Mutating a nanobody against a DUF309 protein

The target is a DUF309 domain-containing protein from Aquificota.

Target sequence: MRFVDVRNLIGKAFCDYLLTGDINFRNLYLSVEVPKEFENYKRERVTFYETFISGYKNFIPAKGCKEVVLLARVLNNKGYYFEAHEVVEKFWLRCDCPEKKLLQAVIQTAIANMHLENRNLKSYSRMKELALENLKPYRGVICTVEVENLKEELRKERGFLKF

Starting nanobody, numbered sequentially along the chain: QVQLQESGGGLVQPGGSLRLSCAASGSTSNIRVMGWYRQAPGKQREQVATISSGGNINYADSVKGRFTISRDNAKNTVYLQMNSLKPEDTAVYYCNALIKLASNDVEESWGQGTQVTVSS

Folding the sequences together gives this model.
């Protein structure tokens, strides 16, 4: 079991819980066994998940784009970029909605931050370009995103991105 | 404002092991990523392994399964356990930190490097 397998397993279960409130997803990431070298990672991540759920219980289950983006913003600002992209992506896949390209840009913003952490500057820049393209049809505030502020953020040369 | 001090380099035979340490001091609370890079003579510096403040780990393909990155948050120290060492692993190993500034811009800090030599 590789590191990315552990990250995906517990992170996806956490995001499924945020979207559904289904305790089975919470029980999944609490109970899963991981290799000894990743036990500290799981412990720290799960401690954060439980604290996050307690602090944002009034927004769980996140049923609309405003709630999903709000939770993702908090995750992203705390450096949990995988979970920030994942919770929006899970909602985005099911959204037959006018905001679909905006949500894609939010996802790409979180992915750009993951690339910056991995020092993949080419992919970081690529994701920002794609996000800017997806934002073109939008103005004002949509799903709690201030669109022009996000465009301005994405045009910065480097740094961790906010939405 | 972040200083990095490497230790643990040395001479080792092929198949041997070394453990590198990197202690961070100064304004360490804003460190988002720590990691190890290496540079062999005449080659470009390359990423070896990184660990983020959230615990996300990344390895170069050439070291996967042989090297393990870990951290001790109480000591602000990152470790690189290098097993099954090969002559191709011979390089100066540098610790690096990616620091988040108040503006959300990033700054890098580098250690002075520690020599690892794998030779029979």
């Amino acid at each position: 079991m590789r590191f990315v397998d552990v990250r995906n397993l517990i992170g996806k279960a956490f995001c499924d819980y945020l979207l559904t409130g289904d305790i089975n997803f919470r029980n999944l990431y609490l109970s899963v066994e991981v290799p000894k070298e990743f036990e500290n990672y799981k412990r720290e991540r799960v401690t954060f998940y439980e604290t996050f759920i307690s602090g944002y219980k009034n927004f769980i289950p996140a049923k609309g784009c405003k709630e999903v983006v709000l939770l993702a913003r908090v995750l992203n600002n705390k450096g949990y970029y995988f979970e920030a992209h994942e919770v929006v992506e899970k909602f985005w896949l099911r959204c037959d909605c006018p905001e679909k390209k905006l949500l894609q840009a939010v996802i790409q913003t979180a992915i750009a931050n993951m690339h910056l952490e991995n020092r993949n500057l080419k992919s970081y820049s690529r994701m920002k370009e794609l996000a800017l393209e997806n934002l073109k049809p939008y103005r004002g505030v949509i799903c709690t995103v201030e669109v022009e502020n996000l465009k301005e953020e994405l045009r910065k040369e480097r740094g961790f991105l906010k939405f | 404002q972040v200083q990095l001090q490497e230790s643990g380099g040395g001479l080792v035979q092929p198949g041997g092991s070394l453990r590198l340490s990197c202690a961070a001091s100064g304004s360490t609370s804003n460190i988002r990523v720590m990691g190890w890079y290496r540079q062999a003579p005449g080659k470009q510096r390359e990423q070896v392994a990184t660990i983020s403040s959230g615990g996300n780990i990344n390895y170069a393909d050439s070291v996967k399964g042989r090297f393990t990155i870990s951290r001790d948050n109480a000591k602000n120290t990152v470790y690189l356990q290098m097993n099954s060492l090969k002559p191709e692993d011979t390089a100066v190993y540098y610790c690096n930190a990616l620091i988040k500034l108040a503006s959300n811009d990033v700054e890098e800090s580098w250690g002075q490097g520690t020599q690892v030599t794998v030779s029979s």

None of these binders has been made or tested, so all structures and binding effects are predictions.

Problem. Binder Val106, in CDR3, rests against target Arg158, Gly159 and Phe160. Does Val106→Ile impair binding?

Solution. No, predicted binding is left intact. Isoleucine adds contact with target Leu116 and a backbone hydrogen bond to Arg158, perhaps offset by binder Asn104 leaving target Lys162. The starting design remains the reference, our running best.

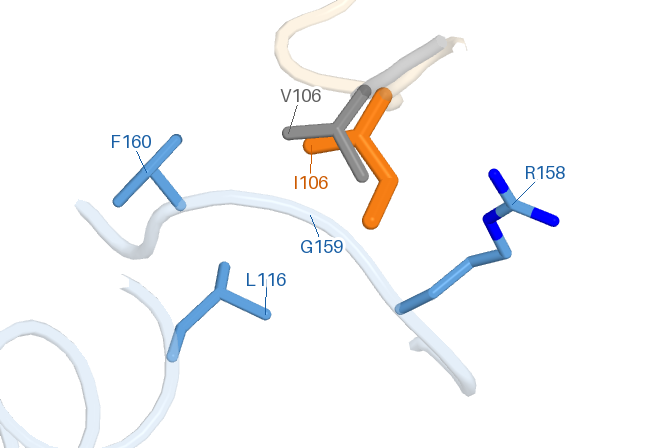
Val106→Ile, with the old side chain gray, the new one orange, and target Leu116, Arg158, Gly159 and Phe160 blue. The close-ups each come from a single predicted structure, whose polar contacts are dashed; only those that persist from model to model count as bonds in the text.

Problem. Binder Asn58, in CDR2, grazes target Asn118. Following Asn58→Ser, how does the mutant compare with the reference?

Solution. It is predicted to bind better and becomes the reference. Serine settles against Asn118, and binder Ser52 gains a hydrogen bond to target Glu117. The shorter side chain may let CDR2 sit closer.

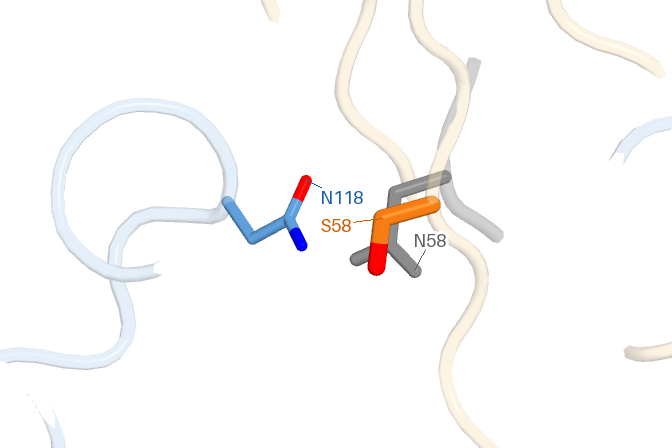
Asn58→Ser beside target Asn118.

Problem. Binder Asn96, in CDR3, hydrogen-bonds to target Arg119. How would you describe the impact of Asn96→Trp?

Solution. Strongly negative, by prediction. The mutant cannot be placed reliably on the target, possibly because an indole is too bulky for this small polar site.

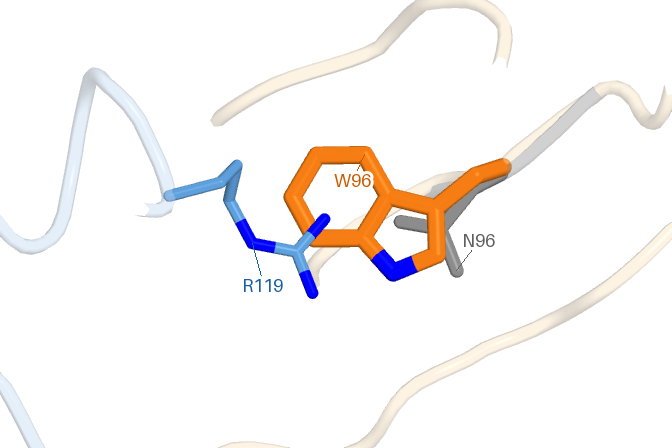
Asn96→Trp overlaid on the reference pose, with target Arg119.

Problem. Binder Gly54, in CDR2, hydrogen-bonds through its backbone to target Arg45. Does Gly54→Arg impair binding?

Solution. No, it improves predicted binding and is carried forward. Arginine keeps that bond, adds another to the backbone of target Lys78, and lies against Gly79 and Tyr80. Reaching this extra surface probably outweighs the contact lost between binder Lys100 and target Phe160.

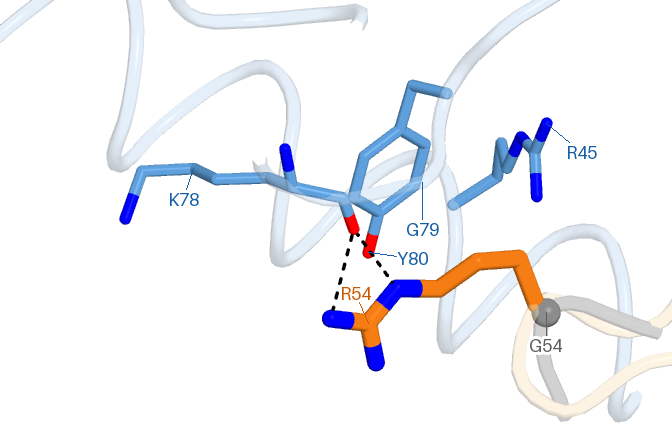
Gly54→Arg with target Arg45, Lys78, Gly79 and Tyr80.

Problem. Binder Leu98, in CDR3, nestles against target Leu116, Arg119 and Phe160. After Leu98→Arg, how does binding compare with the reference?

Solution. It is predicted to be far worse. The nanobody adopts a different pose in which the arginine has no steady partner. A positive charge probably suits neither the hydrophobic patch nor the neighboring target Arg119.

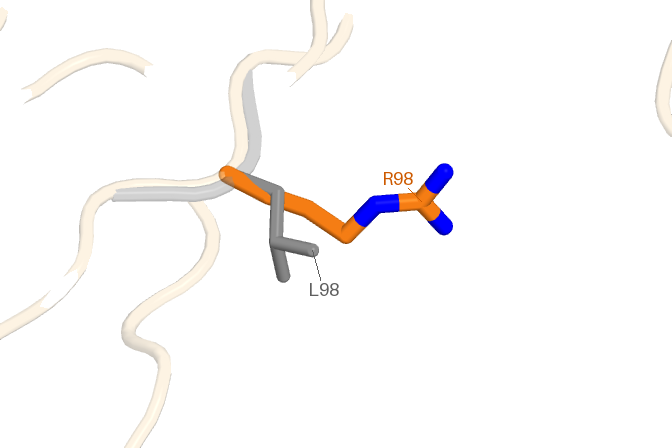
Leu98→Arg, with the previous binder overlaid on the new pose and no target residue near enough to draw.

Problem. Binder Arg54 now engages target Arg45, Lys78, Gly79 and Tyr80. What is the impact of Arg54→Trp?

Solution. The computed effect is strongly negative, and no dependable pose emerges. A rigid ring presumably cannot reproduce arginine's flexible reach and hydrogen bonding.

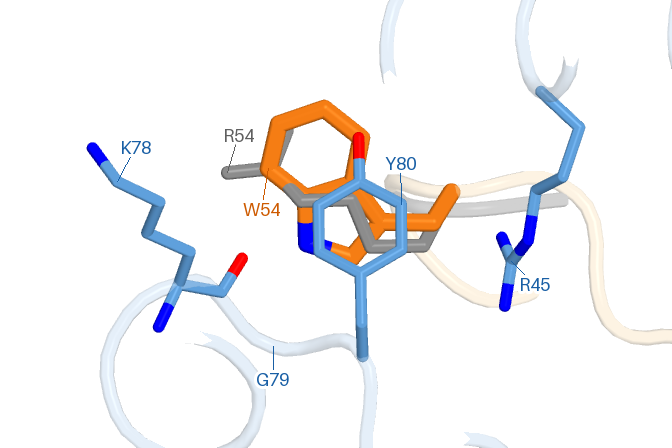
Arg54→Trp overlaid on the reference pose, with target Arg45, Lys78, Gly79 and Tyr80.

Problem. Binder Glu108, in CDR3, forms a salt bridge with target Arg119. Does Glu108→Tyr impair binding?

Solution. Yes, predicted binding is severely impaired. Tyrosine leans on Arg119 but cannot pair with its charge, and binder Ser52 and Asn56 lose hydrogen bonds to target Glu117. Both changes may contribute.

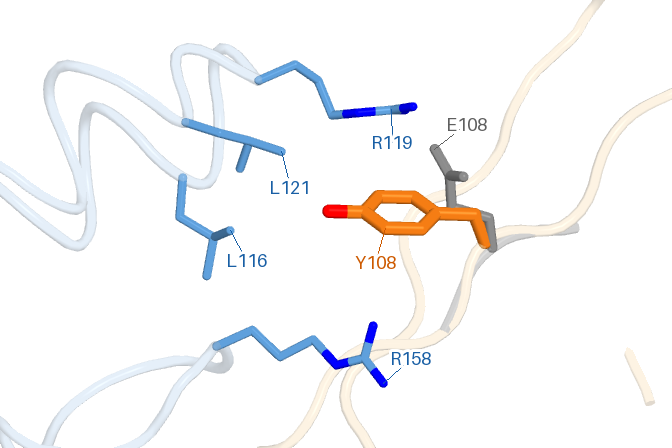
Glu108→Tyr with target Leu116, Arg119, Leu121 and Arg158.

Problem. Binder Arg32, in CDR1, lies against target Phe160. Following Arg32→Trp, how does the mutant compare with the reference?

Solution. It is expected to bind worse. Tryptophan touches target Gly79, Tyr81 and Phe160 and hydrogen-bonds to Glu117. However, binder Ser52 and Gln47 lose their bonds to target Glu117 and Asn118, suggesting that the ring disturbs the surrounding fit.

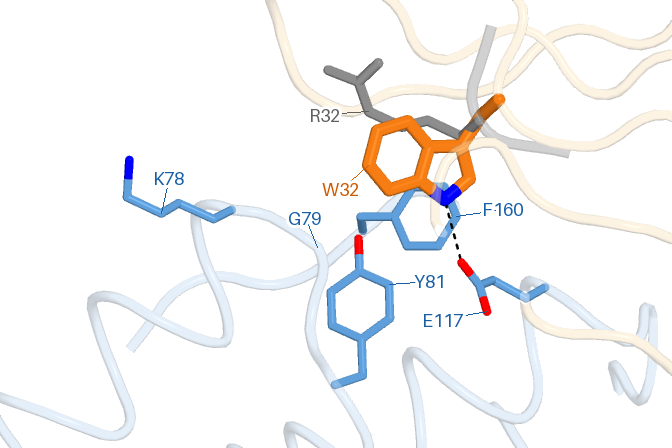
Arg32→Trp with target Lys78, Gly79, Tyr81, Glu117 and Phe160.

Problem. Return to binder Glu108, paired with target Arg119. How would you describe the impact of Glu108→Trp?

Solution. Negative, the prediction says. Tryptophan spreads over target Leu116, Arg119, Leu121 and Arg158. This apparently cannot repay the loss of the salt bridge and of hydrogen bonds from binder Tyr37, Gln47 and Ser52.

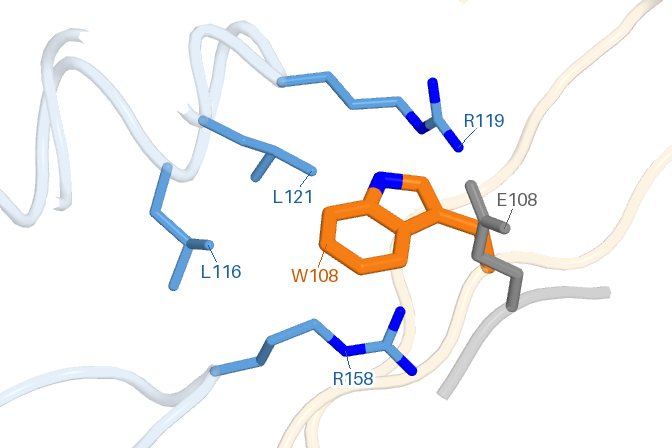
Glu108→Trp with target Leu116, Arg119, Leu121 and Arg158.

Problem. Binder Gly55, in CDR2, only brushes target Phe3 and Tyr41. Does Gly55→Glu impair binding?

Solution. No, modelled binding is about the same, and the reference stands. Glutamate meets target Tyr41 and Glu44, where like charges may cancel the benefit of added contact.

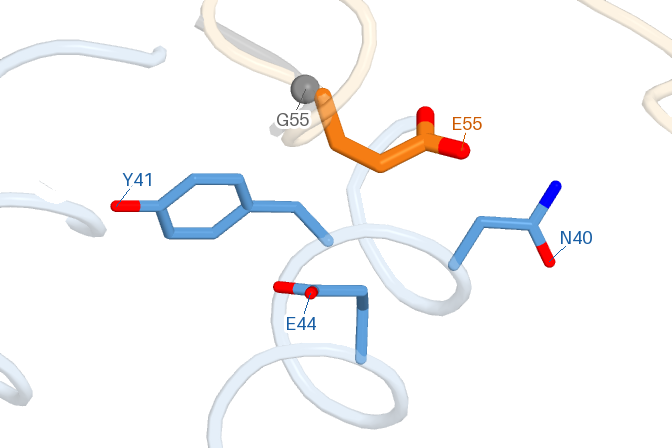
Gly55→Glu with target Asn40, Tyr41 and Glu44.

Problem. Binder Glu108 still bridges to target Arg119. After Glu108→Thr, how does binding compare with the reference?

Solution. It is predicted to be worse. Threonine hardly reaches Arg119. Since small and large neutral replacements all lose ground, the negative charge probably matters here.

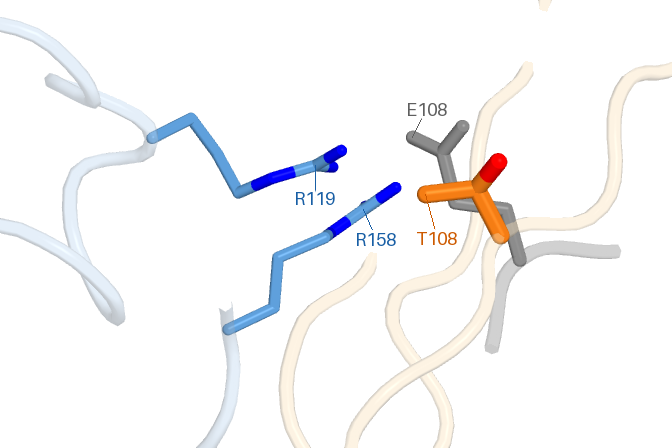
Glu108→Thr with target Arg119 and Arg158.

Problem. Consider binder Leu98 again, against target Leu116, Arg119 and Phe160. What is the impact of Leu98→Ile?

Solution. Strongly negative, as modelled. Isoleucine retains only Arg119, and binder Val106 loses its packing against target Arg158. Branching nearer the backbone seems to keep this equally hydrophobic residue from filling the site.

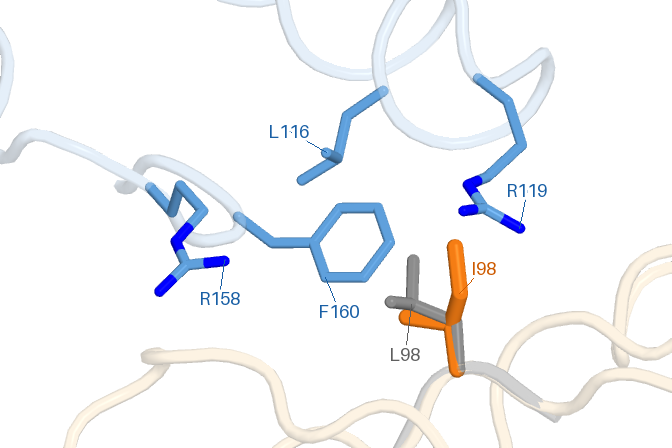
Leu98→Ile with target Leu116, Arg119, Arg158 and Phe160.

Problem. Binder Gly55 has scant contact with target Phe3 and Tyr41. Does Gly55→Ser impair binding?

Solution. Yes, predicted binding is impaired. Serine touches target Tyr41 and hydrogen-bonds to Glu44, so the contacts do not explain the decline.

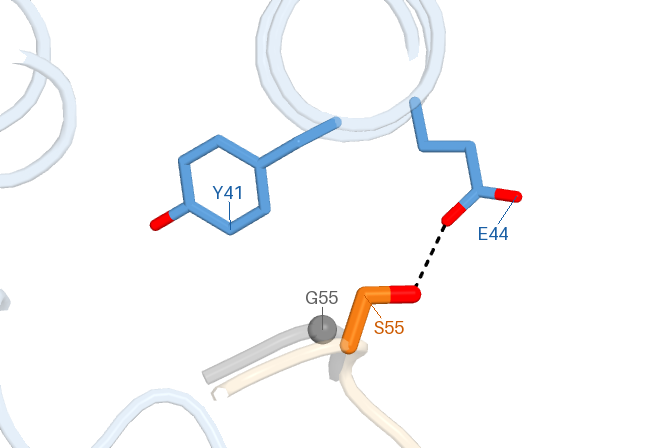
Gly55→Ser with target Tyr41 and Glu44.

Problem. Binder Ser103, in CDR3, skims target Lys156. Following Ser103→Tyr, how does the mutant compare with the reference?

Solution. It is predicted to bind comparably and is not kept. Its backbone hydrogen-bonds to Lys156, and binder Asp105 gains a salt bridge with target Arg158. The ring itself finds no partner, which may explain the indifference.

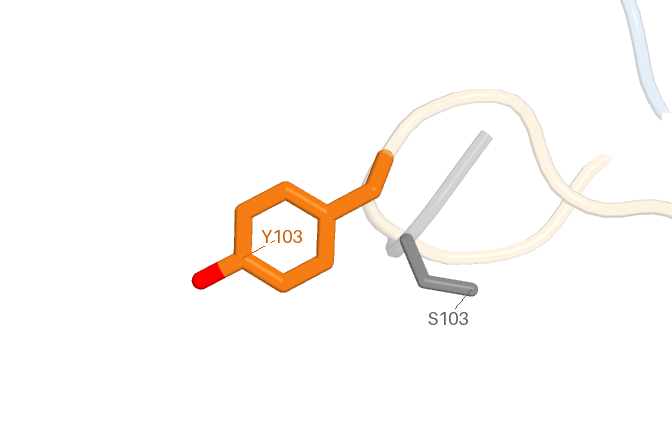
Ser103→Tyr, with no target residue near enough to draw.

Problem. Binder Gly55 remains at the fringe of target Phe3 and Tyr41. How would you describe the impact of Gly55→Lys?

Solution. The predicted impact is strongly negative, although lysine forms a salt bridge with target Glu44. Binder Asn56 loses its packing against target Glu117, but the contacts hardly account for so large a drop.

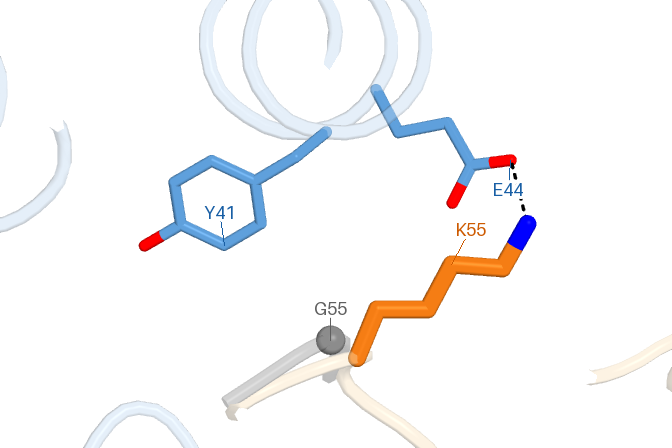
Gly55→Lys with target Tyr41 and Glu44.

Problem. Take the same binder Gly55, lightly touching target Phe3 and Tyr41. Does Gly55→Phe impair binding?

Solution. No, it improves predicted binding, and this mutant becomes the reference. The ring covers target Asn40, Tyr41 and Glu44. Binder Arg54, Ile57 and Lys100 also gain contacts, though Ser52 loses its hydrogen bond to target Glu117. A broad aromatic face seems to suit this helix better than glutamate, serine or lysine does.

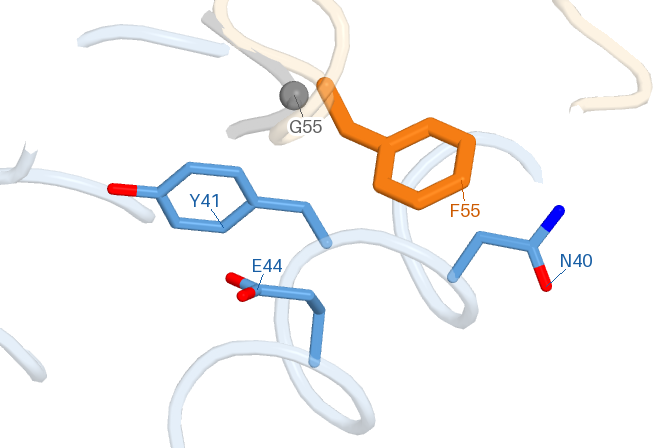
Gly55→Phe with target Asn40, Tyr41 and Glu44.

Problem. Binder Phe55 now sits on target Asn40, Tyr41 and Glu44. After Phe55→Tyr, how does binding compare with the reference?

Solution. It is expected to be comparable, so phenylalanine stays. Tyrosine touches the same residues, suggesting that the ring does the work and the hydroxyl adds little.

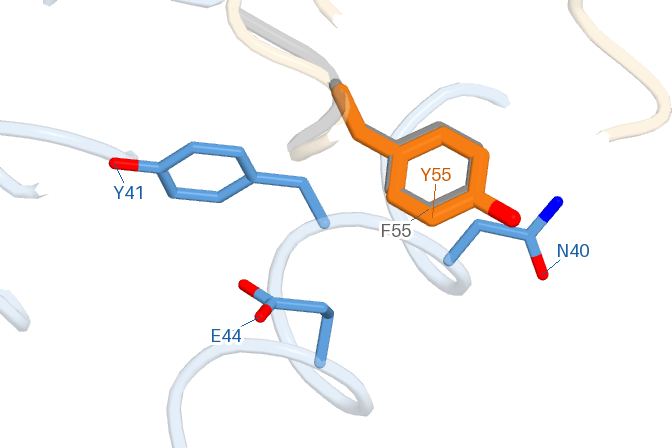
Phe55→Tyr with target Asn40, Tyr41 and Glu44.

Problem. Binder Arg32 still rests on target Phe160. What is the impact of Arg32→Lys?

Solution. Negligible, by prediction, and arginine stays. Lysine preserves the Phe160 contact, so either long, flexible, positive side chain appears adequate.

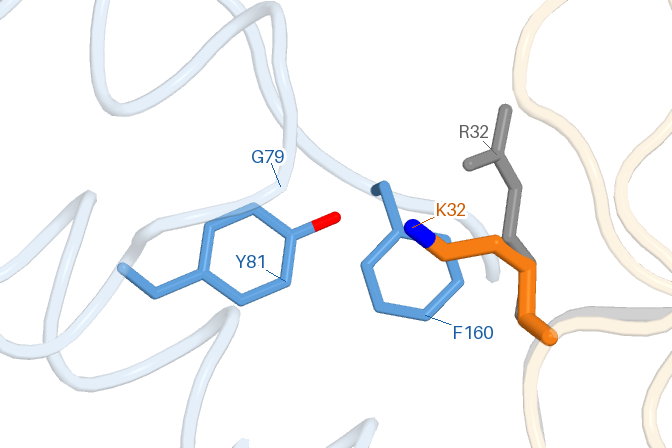
Arg32→Lys with target Gly79, Tyr81 and Phe160.

The best design carries Asn58→Ser, Gly54→Arg and Gly55→Phe, all in CDR2. It has a confidently modelled interface and is predicted to bind far better than the starting nanobody.

Final sequence: QVQLQESGGGLVQPGGSLRLSCAASGSTSNIRVMGWYRQAPGKQREQVATISSRFNISYADSVKGRFTISRDNAKNTVYLQMNSLKPEDTAVYYCNALIKLASNDVEESWGQGTQVTVSS

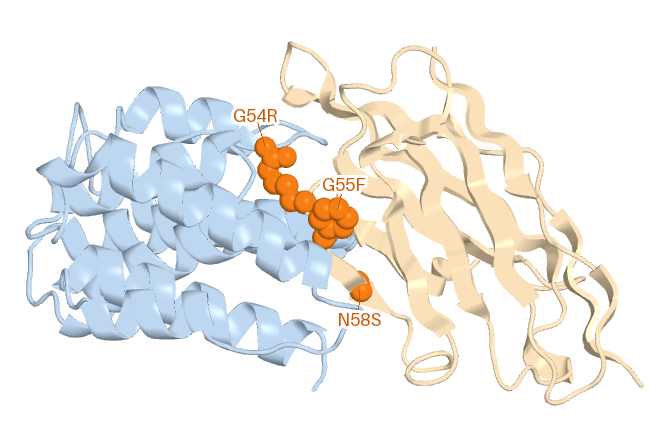
The whole final complex, with the target pale blue, the binder pale orange and the mutated side chains as orange spheres.

What does this target want? Around its Arg119, the predictions favor keeping the binder's small polar Asn96, acidic Glu108 and hydrophobic Leu98, whose shape also fits target Leu116 and Phe160. Framework Tyr37 and Gln47 supply further hydrogen bonds nearby. In CDR2, the predictions favor a small serine at 58, an arginine at 54 reaching target Lys78 through Tyr80, and phenylalanine or tyrosine at 55 against the helix bearing target Tyr41.

The binder tolerates lysine at 32, tyrosine at 103 and isoleucine at 106 without predicted gain. The predictions disfavor tryptophan at 32, 54 or 96, neutral replacements at 108, arginine or isoleucine at 98, and serine or lysine at 55, even where these add contacts of their own.